User: The site I want to bind mixes hydrophobic side chains with lysines, a glutamate and exposed backbone, so a binder has to cover greasy surface while leaving the polar groups satisfied. The target is a formylmethanofuran dehydrogenase subunit E domain-containing protein from Terrisporobacter.

Target sequence: MKSLFWEEAVRFHGHECPGLAIGVKACEAIISKMNIKPKKDEIICITENDTCPLDGIKYVFGCDYDKKNLFYKESEELAFNIFNVNNNDSLRIIYKGKNNADSKDEYIKYILNEDIDKLFDFSEVKYSL

Starting nanobody: QVQLVETGGGLVQAGGSLRLSCAASGRTFNLMSVAWFRQAPGTEREFVALISSDGSTKYADSVKGRFVISRDNDKNMAYLQMNSLKSEDTAIYYCGAHLTITDEDGEQEILTRYWGQGTQVTVSS

Modelled complex:
């Protein structure tokens, strides 16, 4: 599912950026680890970061503040707490990738092509519902 | 998104009974606490009864022993059985639901709340 959402997420966001690539790749990891059916399963997200990566989450899972299925609890990490309402499963995903690239485009390519286990740590969510 | 719709209101004689229903949309309802509030003209919305996602209940002193709250998560429904109704029970009754999180320190926070449109209960003497 690498790059499955990239082109549409770029149209949603308005431009290419590494943050969006992180968000898209995070969604791919979340879907794989939790066996989520996007747009079918009801998802609640407590995001720890409200910058560009969040647009990936918003696009792929249909989460948004005004839909009351997205909430912001800031931390020092680029992390998302994902709750699948349909099966009560949950997962926290944390970005740990490093920008060693010579350009923005090379960093985007790194994120989109790299193994999810090298890009992210996974843990229990920081909150219970 | 959760939407709540109340039914079952109406006119009833003092001493009578009514059963209010709250129909919810979406599976998030199973995670929520459900409460009934009421509001008479010129007053603030008043707590009546609450049922948590685990089935535990709370009641306002003014209705304790007369009203029973219950829920059926499979049907996405909550109910308020109102017995021994009094004229002071006359109000618009609102079904509300709220989603709460608990952090690692045990601190609770309401993330979001939903309200129904309300249903009128009128108790005549």

How do the two meet?

Expert: All structures and binding effects here are computed; none of these binders has been made or tested. Numbering is sequential along each chain, without an antibody scheme.

The binder's CDR3 supplies most of the interface. Its Ile101 lies against target Ile46, Tyr127 and Leu129, its Leu111 and Thr112 cover target Phe71, and its Thr102 pairs backbone to backbone with target Ser128. In CDR1, the backbone of Arg27 hydrogen-bonds to target Glu42.

User: Does I101T/E109Q/Y114N cost us anything in binding?

Expert: Yes, the predicted loss is large, and the starting design remains the running best. The substitutions put polar threonine in Ile101's hydrophobic site, remove the charge behind Glu109's salt bridge to target Lys73, and take Tyr114's ring off target Lys68. The mutant has no reliable bound structure, and any of these could be responsible.

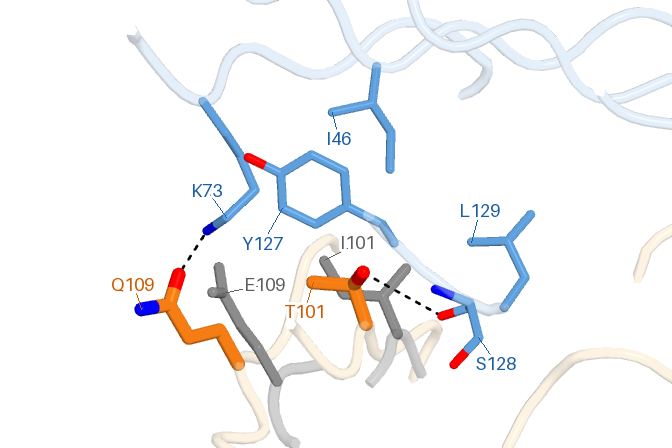
I101T and E109Q near target Ile46, Lys73, Tyr127 and Leu129, with old side chains gray, new ones orange and target residues blue. Here and below, any dashes link polar atoms that lie close in one sampled model; the text goes by what most predictions agree on, which may be fewer bonds.

User: Is L31G/L111F likely to gain or lose affinity?

Expert: It is predicted to lose affinity, so it is dropped. Binder Leu31 rests on target Val85, whereas glycine only grazes Val85 and Leu129. Binder Phe111 still meets target Phe71, but the packing around that ring rearranges, and the hydrogen bond from binder Arg27 to target Glu42 disappears. Glycine may loosen CDR1, or the larger phenylalanine may displace its neighbors.

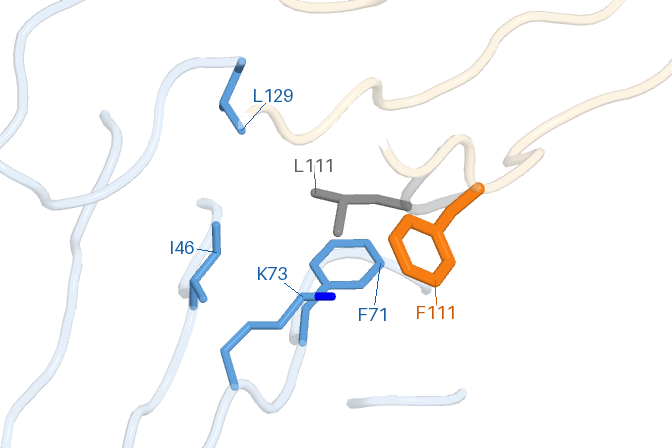
L111F beside target Ile46, Phe71, Lys73 and Leu129.

User: In which direction does I101D/D103Y/E104D push binding?

Expert: Sharply downward in the prediction, with no dependable pose. In the running best, binder Ile101 and Asp103 both touch target Tyr127, while binder Glu104 skims target Lys126. Burying a carboxylate in place of Ile101 is probably costly, although this mutant does not isolate that effect.

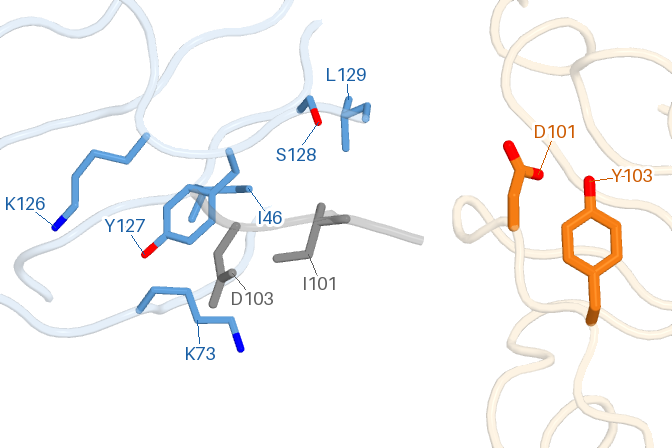
I101D and D103Y laid onto the earlier design's pose, near target Ile46, Lys126, Tyr127 and Leu129.

User: I only have budget for mutants that improve binding. Does I101L qualify?

Expert: It qualifies; predicted binding goes up, and this becomes the running best. Leucine keeps target Ile46 and Tyr127 but gives up Leu129. Binder Leu99 shifts from target Leu129 to Phe71, and hydrogen bonds appear from binder Gln1 to the target's Asp66 backbone and from the binder's Thr28 backbone to target Glu42. Moving the side chain's branch point may let the whole nanobody seat better.

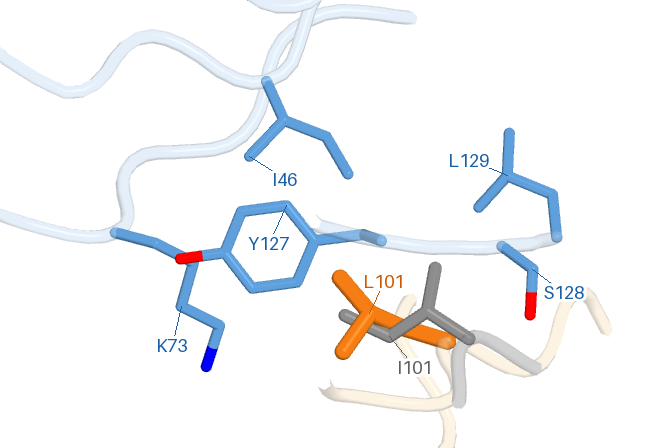
I101L among target Ile46, Tyr127 and Leu129.

User: Is there a binding cost to G26A?

Expert: No cost; modelled binding holds about level, and the substitution is not adopted. Glycine and alanine alike only brush target Glu42, so the added methyl seems to have little to engage. Binder Arg27 loses its packing against that glutamate, with no evident penalty.

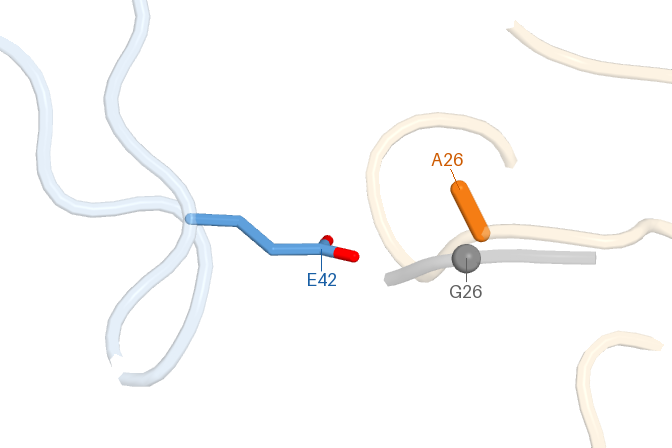
G26A next to target Glu42.

User: Assess whether G26A/L31I/Y114F is likely to gain or lose affinity.

Expert: It is expected to gain affinity, and all three substitutions join I101L in the running best. Binder Phe114 lies on target Lys68 as tyrosine does, so that contact needs no hydroxyl. Binder Ile31 trades firm contact with target Val85 for light touches on Ile44, Val85 and Asn88. Binder Thr28 adds a hydrogen bond to target Glu42, while binder Gln1 loses its bond. Since G26A alone is neutral, the gain presumably comes from the other substitutions or the combination.

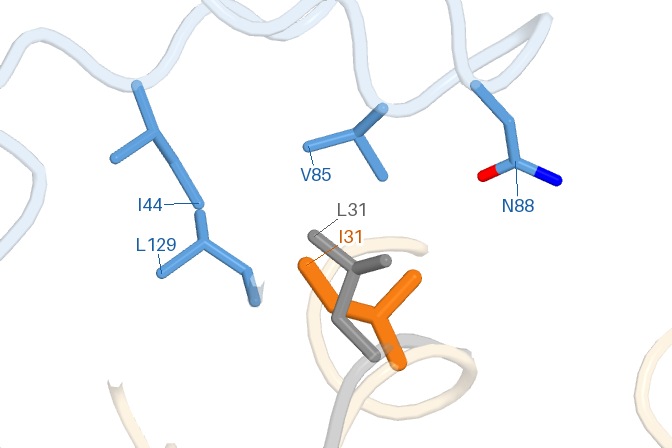
L31I near target Ile44, Val85, Asn88 and Leu129.

User: Which way does R27Y/I31M/L101M move binding?

Expert: Downward, by the prediction, so the running best stands. Binder Tyr27 hydrogen-bonds to target Asn69 and the Ile43 backbone, Met31 settles against target Ile44, Val85 and Leu129, and Met101 additionally reaches target Lys73. However, binder positions 27 and 28 lose their hydrogen bonds to target Glu42. Those bonds may be worth more than the new contacts, and flexible methionines also pay a price to become ordered.

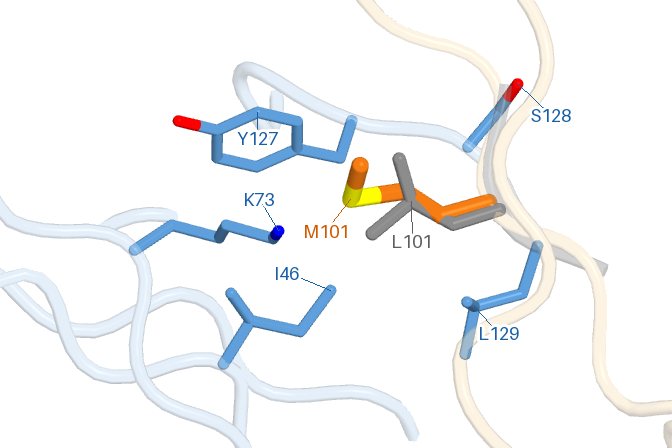
L101M with target Ile46, Lys73 and Tyr127.

User: Does A26V/L111Y earn a place in my budget?

Expert: It doesn't; computed binding falls steeply, and no trustworthy complex emerges. Binder Ala26 sits at the fringe near target Glu42, while binder Leu111 presses on target Phe71. Tyrosine may be too bulky or polar there, but valine could also strain the CDR1 backbone.

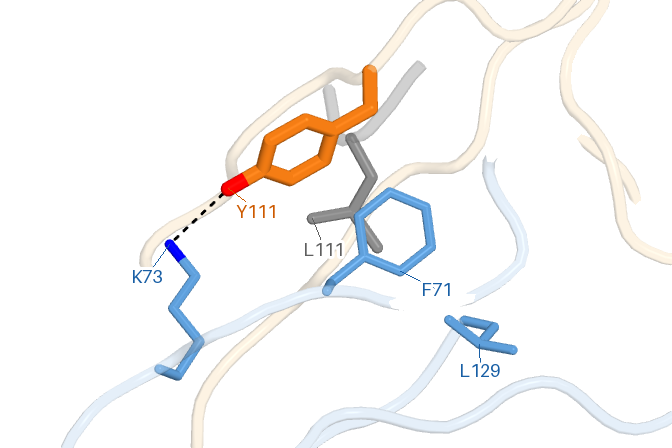
L111Y beside target Phe71, Lys73 and Leu129.

User: Do we give up any binding with T100V/T112D?

Expert: Yes, a great deal is predicted to go, and the mutant cannot be placed with confidence. Binder Thr100 hardly reaches target Ser128 and Leu129, but binder Thr112 nestles against target Lys68 and Phe71. Aspartate might suit the lysine, yet shedding its water beside an aromatic ring would be expensive. That makes T112D the likelier cause, without proving it.

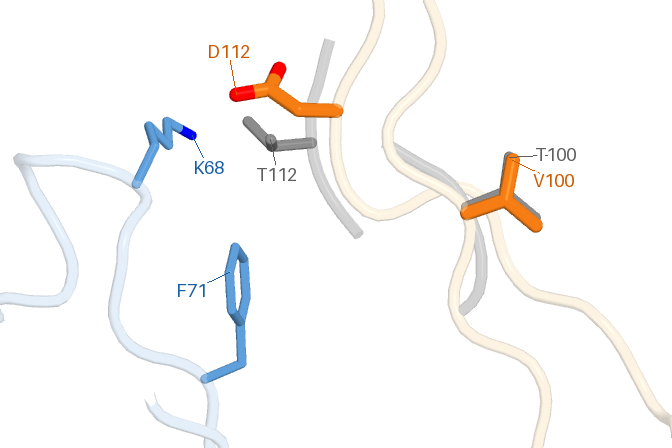
T112D and T100V with target Lys68 and Phe71.

User: Should I expect L99I to gain or lose affinity?

Expert: Likely neither; predicted affinity holds, and Leu99 stays. Isoleucine contacts target Leu129 instead of Phe71. Binder Leu101 also picks up that leucine, and the binder's Arg113 backbone bonds to target Lys68 as binder Thr112 leaves it. These exchanges appear to cancel.

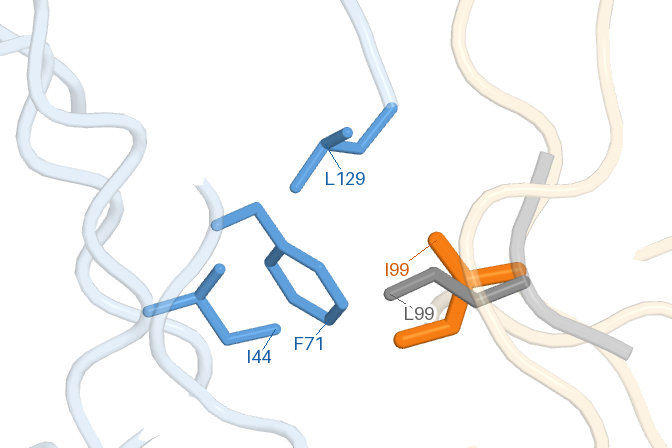
L99I among target Ile44, Phe71 and Leu129.

User: In which direction does T100I/R113D push binding?

Expert: Upward in the prediction, and both substitutions enter the running best. Binder Ile100, like threonine, only skims target Ser128 and Leu129. Binder Arg113 has no persistent contact in the previous best, whereas Asp113 hydrogen-bonds through its backbone to target Lys68. A negative charge plausibly suits this lysine-rich surface better, though isoleucine may also help shape the loop.

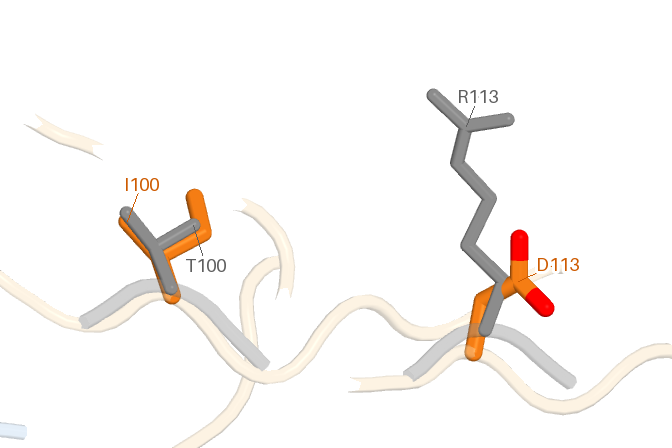
T100I and R113D, with no target residue close enough to be drawn.

User: Does L99V/F114R cost us binding?

Expert: Yes, the modelled loss is severe, with no convincing pose. Binder Leu99 rests on target Phe71, which the shorter valine may not reach. Binder Phe114 lies against target Lys68, where arginine would bring like charges together. Either could explain the result.

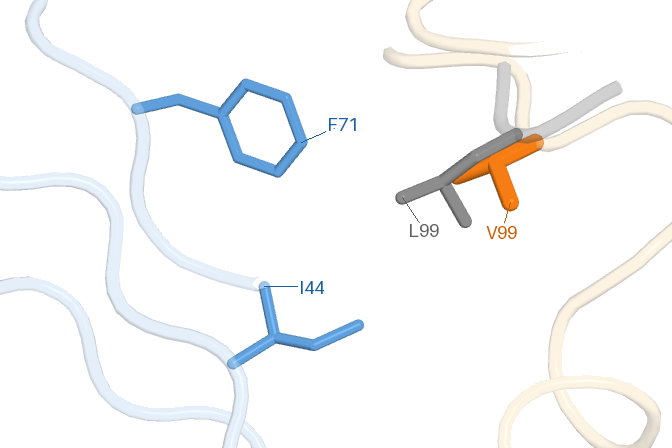
L99V near target Ile44 and Phe71.

User: And is anything lost with I100S/D113R?

Expert: Yes, predicted binding drops, so Ile100 and Asp113 stay. Serine keeps the same faint contact with target Ser128 and Leu129, while restoring arginine removes the backbone hydrogen bond to target Lys68. This fits a preference for aspartate at binder position 113, but position 100 again changes alongside it.

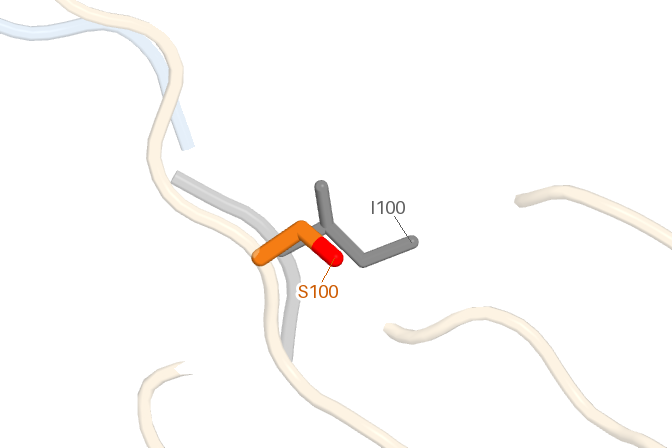
I100S, with no target residue near enough to be shown.

User: Assess E104I/L111Y/F114L for a gain or loss of affinity.

Expert: A large loss is expected, and the bound arrangement is uncertain. In the running best, binder Glu104, Leu111 and Phe114 contact target Lys126, Phe71 and Lys68, respectively. The mutant removes an acid beside one lysine and a ring beside another. Both mutants carrying L111Y fare badly, which casts suspicion on tyrosine without isolating it.

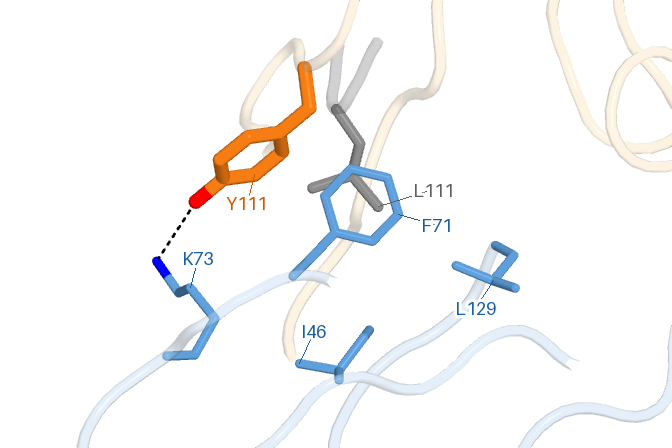
L111Y with target Ile46, Phe71, Lys73 and Leu129.

User: Where does A26H/R27E/T102S send binding?

Expert: Far downward, as computed, leaving the running best unchanged. Binder Ser102 preserves the backbone pairing with target Ser128, and binder His26 leans on target Glu42. But binder Glu27 bonds to target Asn86 instead of Glu42, and binder Thr28 also loses its bonds to that glutamate. Repulsion between the acids may push CDR1 out of place.

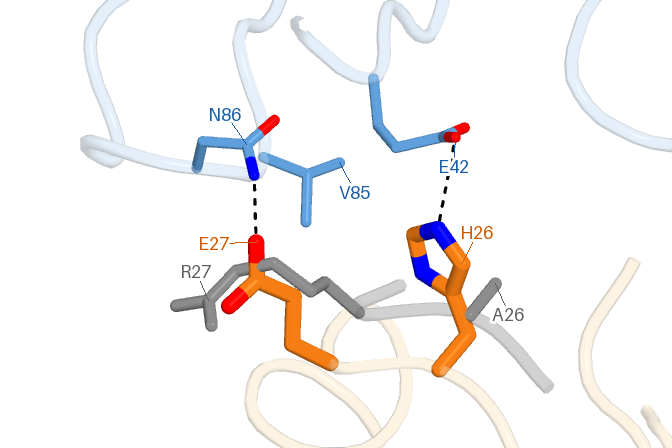
R27E and A26H near target Glu42, Val85 and Asn86.

User: Which design is best overall?

Expert: The one carrying G26A/L31I/T100I/I101L/R113D/Y114F. It is predicted to bind far better than the start, and its interface is modelled with confidence.

Final sequence: QVQLVETGGGLVQAGGSLRLSCAASARTFNIMSVAWFRQAPGTEREFVALISSDGSTKYADSVKGRFVISRDNDKNMAYLQMNSLKSEDTAIYYCGAHLILTDEDGEQEILTDFWGQGTQVTVSS

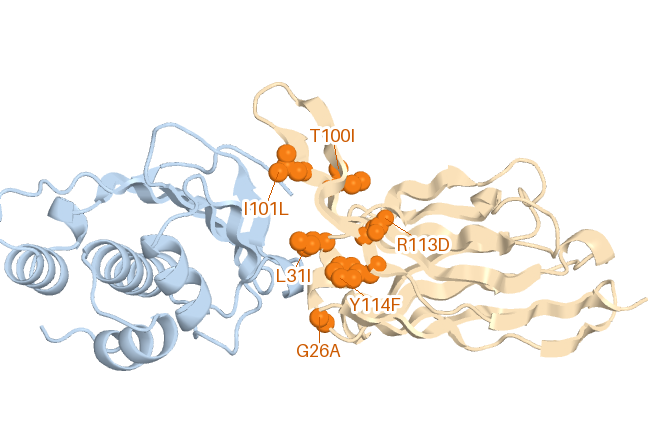
The whole final complex, with the target pale blue, the binder pale orange and side chains that differ from the start as orange spheres.

User: What does this target want from a binder?

Expert: The predictions favor medium-sized aliphatic side chains on its hydrophobic patch. Binder Leu101, against target Ile46 and Tyr127, is the only substitution that helps when tried alone. Binder Leu99, Leu111 and Thr112 cover target Phe71, with isoleucine tolerated at 99, and binder Ile31 ends up against target Leu129.

Around that patch, they favor hydrogen bonds and complementary charge. Binder Arg27 and Thr28 hold target Glu42, largely through backbone, and binder Thr102 pairs with the target's Ser128 backbone. Binder Glu104, Glu109 and Asp113 meet target Lys126, Lys73 and Lys68, respectively, with the binder's Phe114 ring also lying on that last lysine.

They disfavor polar residues at binder position 101, aromatics at 111, acids at 27 or 112, glycine at 31 and arginine at 113 or 114, although each warning is inferred from combined substitutions. Extra contacts are no assurance of better predicted binding when the hydrogen bonds to target Glu42 are lost.